Student: The target is 8-oxo-dGTP diphosphatase from an Acidobacteriota bacterium: MTQAEIVVALIVNVEGRFLFQKRHALNPVMPNLWELPGGKKESDETSLEGVKREVLEELGISGLDWEPILPSLEPQQGEGRFLGLYRTRFEGTFITSLSWGWFTAAEALRLQLPDLTRELISDLLPGT

The starting minibinder is: SLKEELISILERVAAENPSLAERAREIIRELRRYRGLSPIKAFRYLQEMFRAGLLSEREFEELSREVAEEARRRFRRRR

Co-folded model of the target and the binder:
């Protein structure tokens, strides 16, 4: 009855660029695609706690102020996954074993992205 | 639609509250530029409207639930 949820971090620097990491070539899921930091939420945490945990695990950073970009959702019975989406500003250094880069939304749309990530980034552009 | 619901609420607020009418009408003009409203944009407007006193707490909660449902439908279709 636990429903899996994905949590995703929009980490933005002072230039308005978003932090992306490249999935490991040996990753069994979507290898070599670029993605936003994040992962599966665990059943014993809130979505906010999950995004903080994933960012700490992946990048070694904490103590950030997060804002939700989508409302918190209660799982609906029988529904598939949902998305916790949070934004923060960050200016420091971080540690990762993955390739990474800072991209504007427009630049990121030129990367090889999972479909969900492409849709999220597209929604951040000005206009429709 | 969420866009039409937001506009309807803003029209009522503008009619009933002269001190809020200018802000409400400004938001109506912005909303009318969109053909549809993505869940991310919709939530941003809900938060702005709530902070500006243009939505009751009940309205904010109800509309946020609608945004969440739309986001869920959108992301399920991507599976």
């Amino acid at each position: 009855m636990t429903q899996a949820e994905i949590v995703v971090a929009l980490i933005v620097n002072v230039e308005g660029r978003f932090l992306f990491q490249k999935r490991h070539a040996l990753n069994p899921v979507m290898p070599n695609l670029w993605e936003l930091p994040g992962g599966k939420k665990e059943s014993d945490e809130t979505s906010l706690e999950g995004v903080k945990r994933e960012v700490l695990e992946e990048l070694g950073i904490s103590g950030l102020d997060w804002e939700p970009i989508l409302p918190s959702l209660e799982p609906q019975q029988g529904e598939g996954r949902f998305l916790g989406l949070y934004r923060t500003r960050f200016e420091g250094t971080f540690i990762t074993s993955l390739s990474w880069g800072w991209f504007t939304a427009a630049e990121a749309l030129r990367l090889q992205l999972p479909d969900l990530t492409r849709e999220l980034i597209s929604d951040l552009l000005p206009g429709t | 639609s969420l866009k039409e619901e937001l506009i309807s609420i803003l029209e009522r607020v503008a009619a009933e509250n002269p001190s809020l009418a200018e802000r409400a009408r400004e938001i109506i003009r912005e909303l009318r530029r969109y053909r549809g409203l993505s869940p991310i944009k919709a939530f941003r407007y809900l938060q702005e409207m709530f902070r500006a006193g243009l939505l009751s707490e009940r309205e904010f909660e109800e509309l946020s639930r609608e945004v969440a449902e739309e986001a869920r439908r959108r992301f399920r279709r991507r599976r």

Tutor: All structures and binding effects here are computed estimates, untested by experiment.

Student: What comes of changing the binder's R to K at position 74 and R to G at position 76, both in helix 4?

Tutor: R74 forms salt bridges with target E119 and D123, and R76 with target E79. The pair is predicted to be tolerated, with no gain, so the start remains the incumbent. K74 keeps the D123 bridge, while G76 only grazes target F82. The lost bridges seem dispensable here.

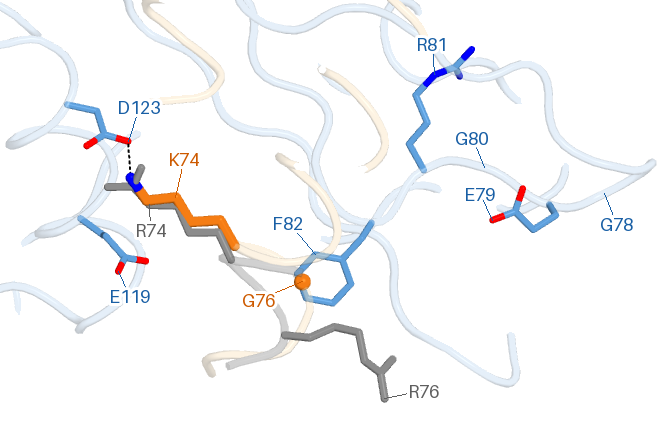
R to K at position 74 and R to G at 76 near target E79, E119 and D123, with old side chains gray, new ones orange and target residues blue. Only one of the repeated predictions is pictured each time, with dashes for its possible hydrogen bonds; only those that persist from model to model count as bonds in the text.

Student: And S to D at position 38, with I to M at position 40?

Tutor: Loop residue S38 brushes target D123; I40, in helix 3, rests against target I69, L70 and L85. Predicted affinity falls sharply, and the mutant has no reliable placement. Aspartate may repel D123, or methionine may fit the greasy patch poorly.

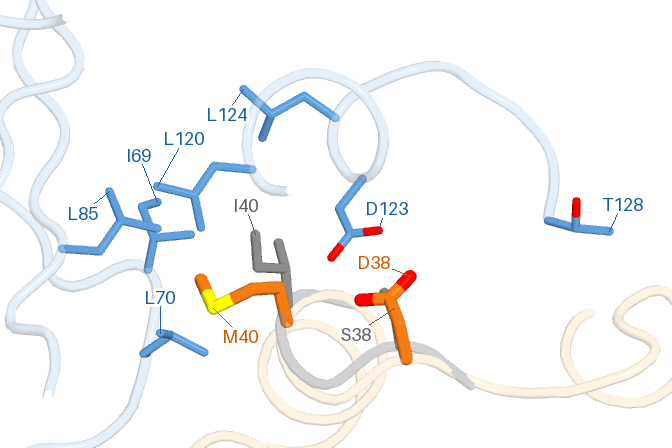
S to D at position 38 and I to M at 40, overlaid on the incumbent's pose by target I69, L70, L85 and D123.

Student: What about R to K at position 72, R to M at 74 and R to E at 79?

Tutor: R72 lightly touches target L73, E74, E79 and F82, R74 bridges the target's acids, and R79, at the tail's end, has no steady partner. Computed binding goes down, and the pose is uncertain. Losing the positive charge at 74 is a plausible cause.

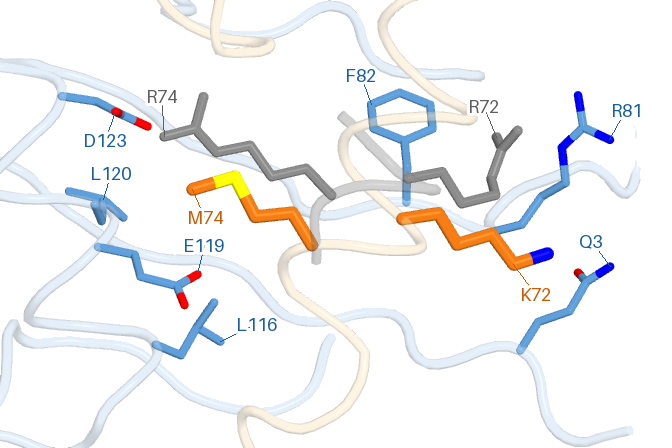
R to K at position 72 and R to M at 74, with target F82, E119 and D123.

Student: Suppose we change Y to H at position 34 and A to L at 68.

Tutor: Loop residue Y34 lies against target G127, and A68, in helix 4, against target P71 and L73. This mutant is predicted to bind worse, without a dependable pose. Leucine may crowd a close approach, though histidine could also be responsible.

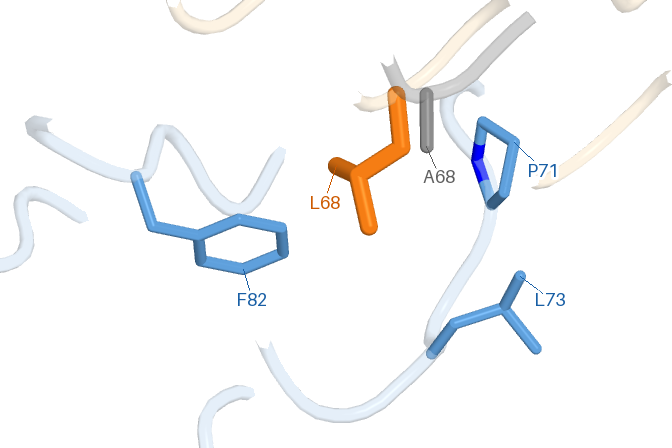
A to L at position 68, beside target P71, L73 and F82.

Student: How about R to P at position 35, F to Y at 75 and R to L at 78?

Tutor: R35 has no steady contact. F75, in helix 4, sits among target L83, L116 and L120, and tail residue R78 pairs with target E119. The modelled interface improves, making this the incumbent. Y75 keeps those leucines, adds target L70 and E119, and hydrogen-bonds to D123. L78 meets target L116, while P35 stays clear. Tyrosine probably suits a hydrophobic patch with an acidic rim, but the changes share the credit.

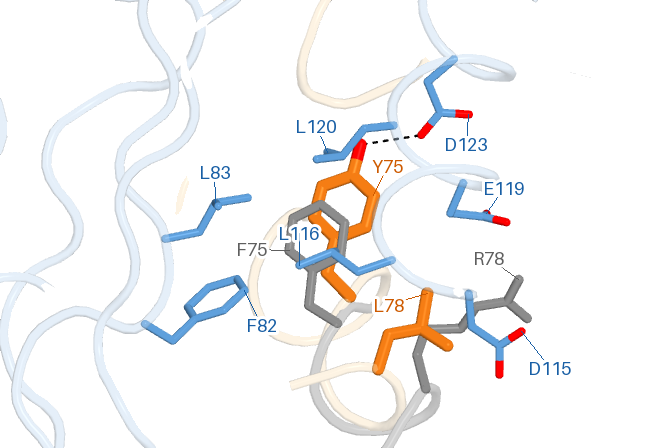
F to Y at position 75 and R to L at 78, with target L83, L116, E119, L120 and D123.

Student: What follows from G to H at position 36, I to K at 40 and Y to E at 75?

Tutor: G36 has no regular partner; I40 touches target I69, L70, L85 and L124, and Y75 holds the contacts just described. The combination is predicted to be severely damaging, and no trustworthy pose emerges. Burying charges among leucines is probably costly, and E75 would also face the target's acids.

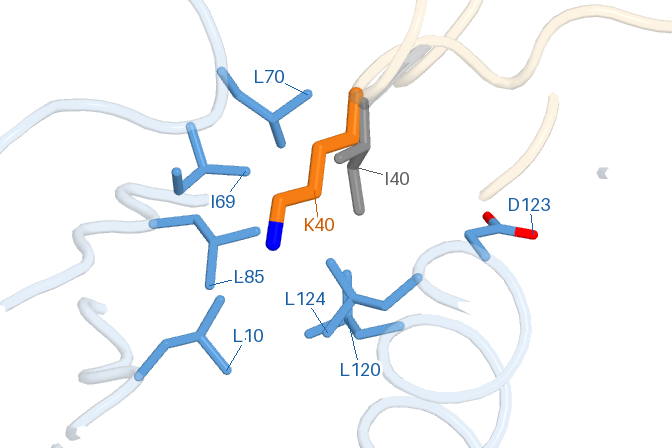
I to K at position 40, overlaid on the incumbent's pose near target I69, L70, L85 and L124.

Student: And R to L at both positions 72 and 74?

Tutor: R72 hydrogen-bonds to the backbone of target E74, while binder R74 bridges E119 and D123. Predicted affinity falls. L72 finds target L73, E79, R81 and F82, but L74 has no lasting contact. The added packing apparently cannot replace the lost polar bonds.

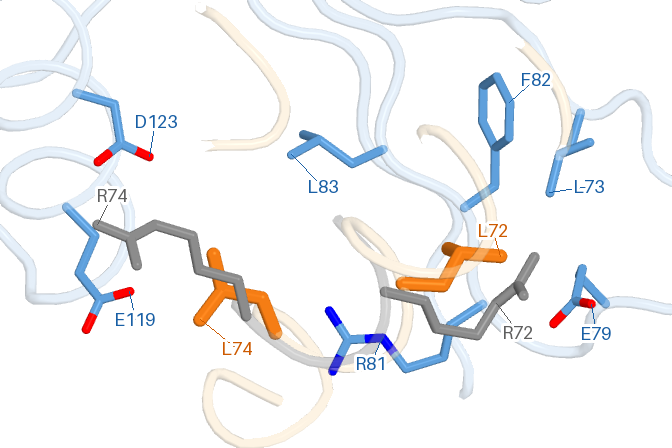
R to L at positions 72 and 74, with target L73, F82, E119 and D123.

Student: What happens with R to Y at position 65 and R to A at 72?

Tutor: Both helix 4 arginines engage target E74, R65 through a salt bridge and R72 through that backbone bond. Computed binding goes up, and this mutant becomes the incumbent. Y65 lies against target L73 and E74, A72 just reaches target E79, and binder R79 now meets target I6. The ring's packing may help, but neither change is isolated.

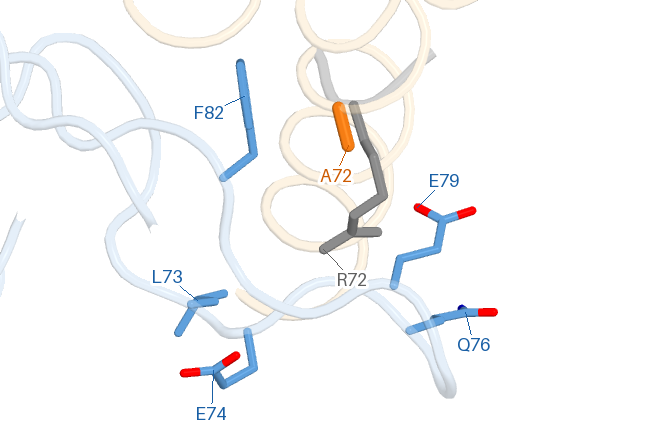
R to A at position 72, near target L73, E74 and E79.

Student: What of A to R at position 72, together with R to G at 76?

Tutor: A72 makes only that glancing contact. R76 now hydrogen-bonds to target Q3 and the backbone of target E79 and G80, and touches F82. The pair is predicted to be advantageous and is carried forward. R72 bonds to the backbone of target Q76 and lies against G80. The tail settles too: G76 and L78 use their backbones to bond with target R81, R77 bridges to target E79, and R79 pairs backbone to backbone with target D115. Glycine may let the tail turn closer, though it brought no gain in the first mutant, so context seems to matter.

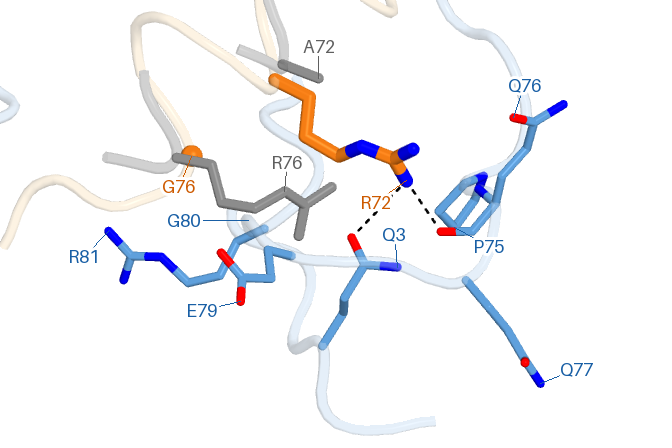
A to R at position 72 and R to G at 76, with target Q76, E79, G80 and R81.

Student: How does F to W at position 43 fare, with R to V at 79?

Tutor: F43, in helix 3, covers target P68, I69, L70 and P71; R79 makes backbone bonds with target D115 and L116. The modelled interface deteriorates badly. W43 loses P68, and V79 touches target R81 and L116, while the backbone bonds at 79 and key ones to R81 disappear. An oversized ring or a displaced tail could explain it.

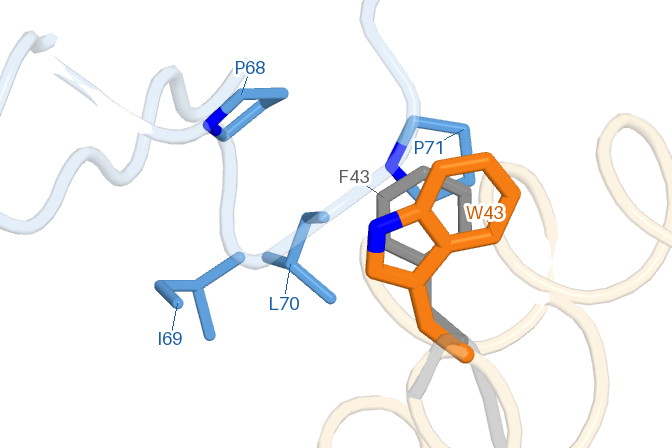
F to W at position 43, against target P68, I69, L70 and P71.

Student: And F to Q at position 43, with R to N at 72?

Tutor: F43 covers that same stretch, and R72 holds target Q76 and G80. This mutant is predicted to bind far worse. Q43 keeps only P71, N72 turns to target F82, and binder K41 loses bonds to target D123 and T128. Glutamine probably cannot replace the ring's broad nonpolar face.

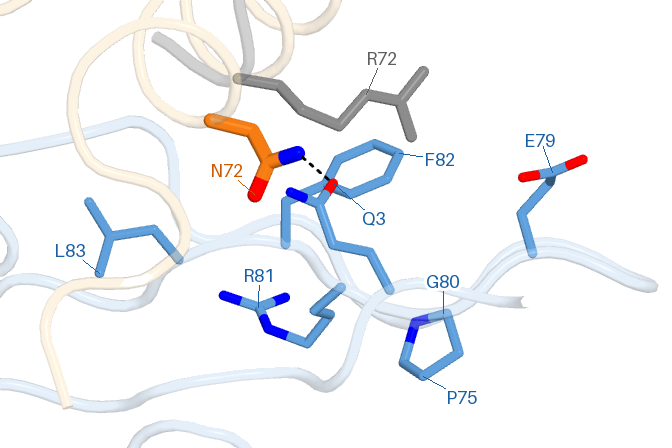
R to N at position 72, near target G80, R81 and F82.

Student: What about L to M at position 78 and R to Y at 79?

Tutor: L78 touches target D115, L116 and E119 and bonds to R81; R79 holds the backbone of D115 and L116. Computed binding goes down. M78 retains only L116 and E119, Y79 shifts toward target I6, R81 and F82, and R77 loses its salt bridge. The tail's earlier arrangement seems preferable, despite the new contacts.

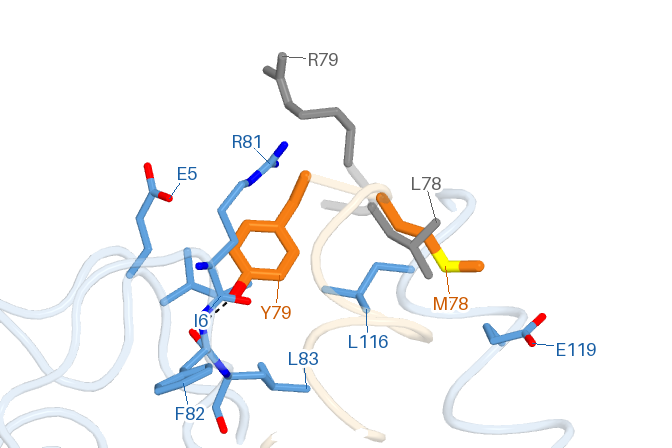
L to M at position 78 and R to Y at 79, with target I6, R81, L116 and E119.

Student: Consider Y to Q at position 34 and R to L at 72.

Tutor: Y34 leans on target G127 and T128, and R72 on target Q76 and G80. Predicted affinity falls steeply. The binder shifts: Q34 has no steady partner, L72 meets target R81 and F82, and K41 loses backbone bonds to target D123 and L125. The old residues may have steadied opposite edges of the interface.

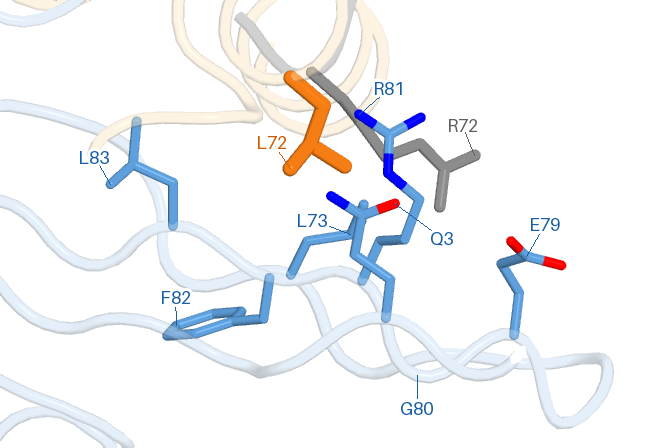
R to L at position 72, by target G80, R81 and F82.

Student: What do V to F at position 67 and G to N at 76 do?

Tutor: V67, in helix 4, touches target P71, and G76 bonds to target R81 through its backbone. They are predicted to be highly damaging. F67 only skims P71, N76 only skims target Q3, and the tail loses bonds to target E79, R81 and D115. Both sites may now lack room for larger residues.

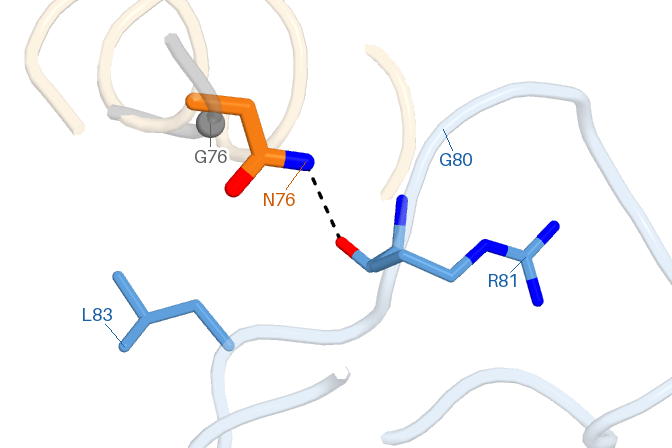
G to N at position 76, with target G80, R81 and L83.

Student: And I to V at position 40, with L to D at 78?

Tutor: I40 spans target I69, L70, L85 and L124; L78 lies along target D115, L116 and E119. Computed binding goes down a long way. V40 reaches only I69, and D78 has no stable contact. Valine is probably too short, and the target's acids likely repel aspartate.

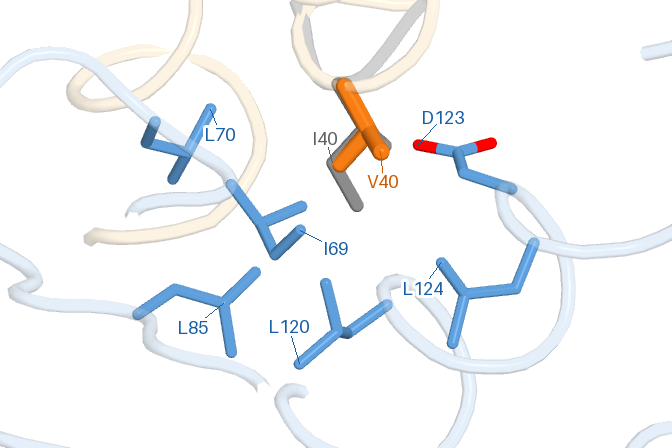
I to V at position 40, with target I69, L70, L85 and L124.

Student: What if we change S to Y at position 64, A to Y at 68 and R to Q at 74?

Tutor: S64 and A68 sit against target P71, while R74 bridges E119 and D123. The modelled interface deteriorates greatly as the pose moves. Y64 keeps P71, Y68 lands on target G80 and F82, and Q74 hardly reaches E119. The rings may push helix 4 out of place just as it loses its charged anchor.

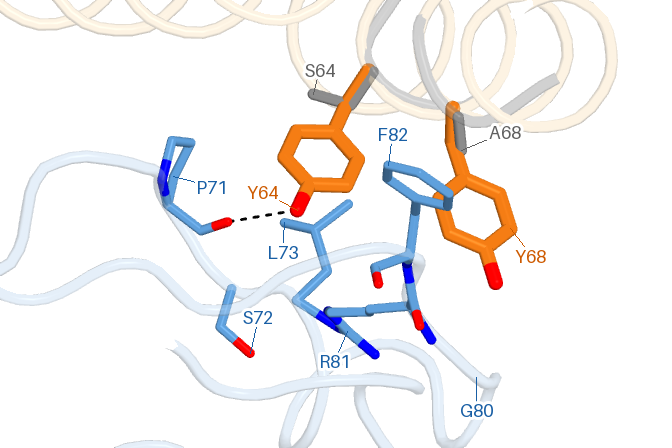
S to Y at position 64 and A to Y at 68 near target P71, G80 and F82, with the old binder overlaid on the new pose.

Student: How about E to K at position 5, R to K at 74 and R to Q at 79?

Tutor: E5, in helix 1, has no steady contact; R74 and R79 hold their salt bridges and backbone bonds respectively. Predicted affinity is about level, so the incumbent stays. K5 remains free, while K74 and Q79 preserve those interactions. Charge seems to be what counts at 74, and backbone placement at 79.

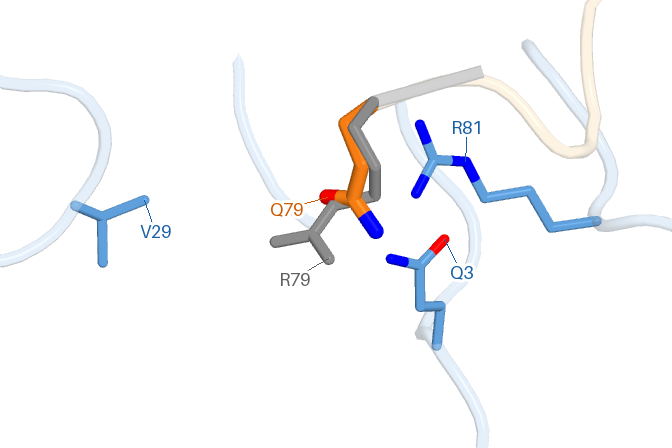
R to Q at position 79, with target Q3, V29 and R81.

Student: And G to E at position 36, with Y to R at 65?

Tutor: G36 has no regular partner, and Y65 touches target L73 and Q76. The pair is predicted to be tolerated, without displacing the incumbent. E36 stays free and R65 merely brushes L73. So Y65 looks inessential here, despite arriving in a favorable mutant.

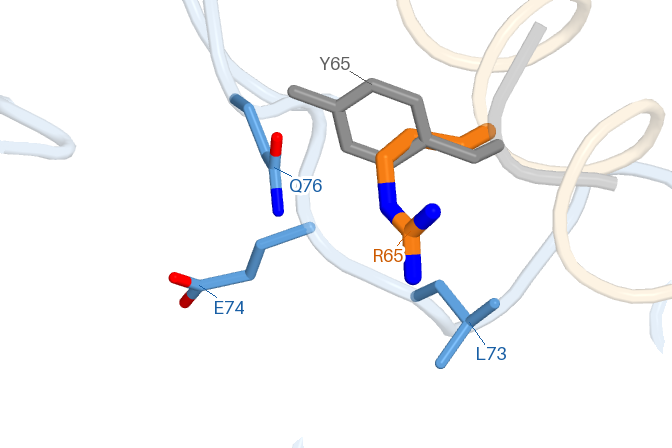
Y to R at position 65, beside target L73, E74 and Q76.

Student: What about Y to Q at position 65 and R to Y at 74?

Tutor: Y65 touches target L73 and Q76; R74 bridges target E119 and D123. This mutant is predicted to bind worse. Q65 keeps L73, and Y74 hydrogen-bonds to E119, but the salt bridges vanish. Since position 65 accepted arginine, the lost charge at 74 is the likelier cause.

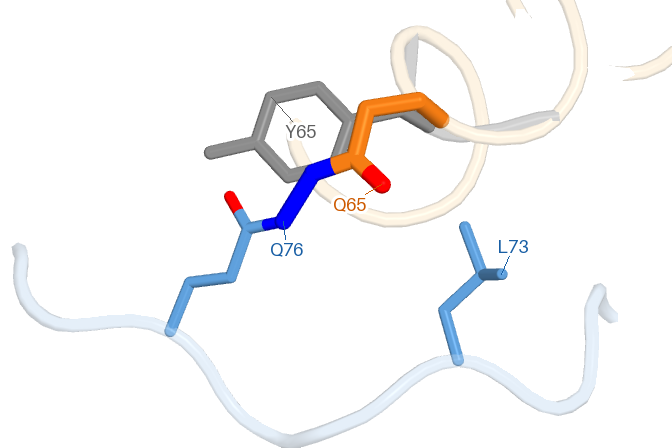
Y to Q at position 65, with target L73 and Q76.

Student: Which design comes out best overall?

Tutor: The incumbent from the ninth mutant, with a confidently modelled interface and far better predicted binding than the start. It carries R to P at position 35, R to Y at 65, F to Y at 75, R to G at 76 and R to L at 78: SLKEELISILERVAAENPSLAERAREIIRELRRYPGLSPIKAFRYLQEMFRAGLLSEREFEELSYEVAEEARRRYGRLR

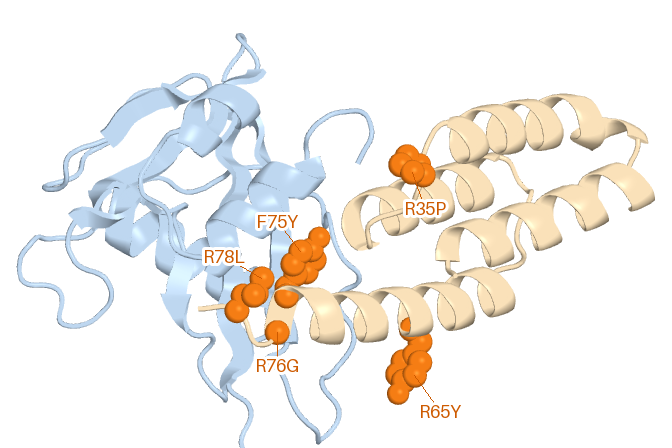
The final complex, with the target pale blue, the binder pale orange and side chains differing from the start as orange spheres.

Student: What does this target want from a binder?

Tutor: Changes came in groups, so individual roles are inferred. The predictions favor well-fitted hydrophobic side chains: I40 and F43 over target P68 to P71 and L85, and Y75 among the target's leucines, with its hydroxyl at D123. They favor arginine or lysine at 74 for target E119 and D123, and compact residues at 64, 67 and 68 against target P71. Y34 and K41 hold the target's C-terminal end, while R72, G76 and L78 appear to settle the helix end and tail against target Q76, R81 and L116. Positions 5, 36 and 65 look more permissive.

They disfavor charges in the hydrophobic patches, acids facing the target's acids, a neutral residue at 74, resizing 40 or 43, and bulk that crowds P71 or dislodges the tail.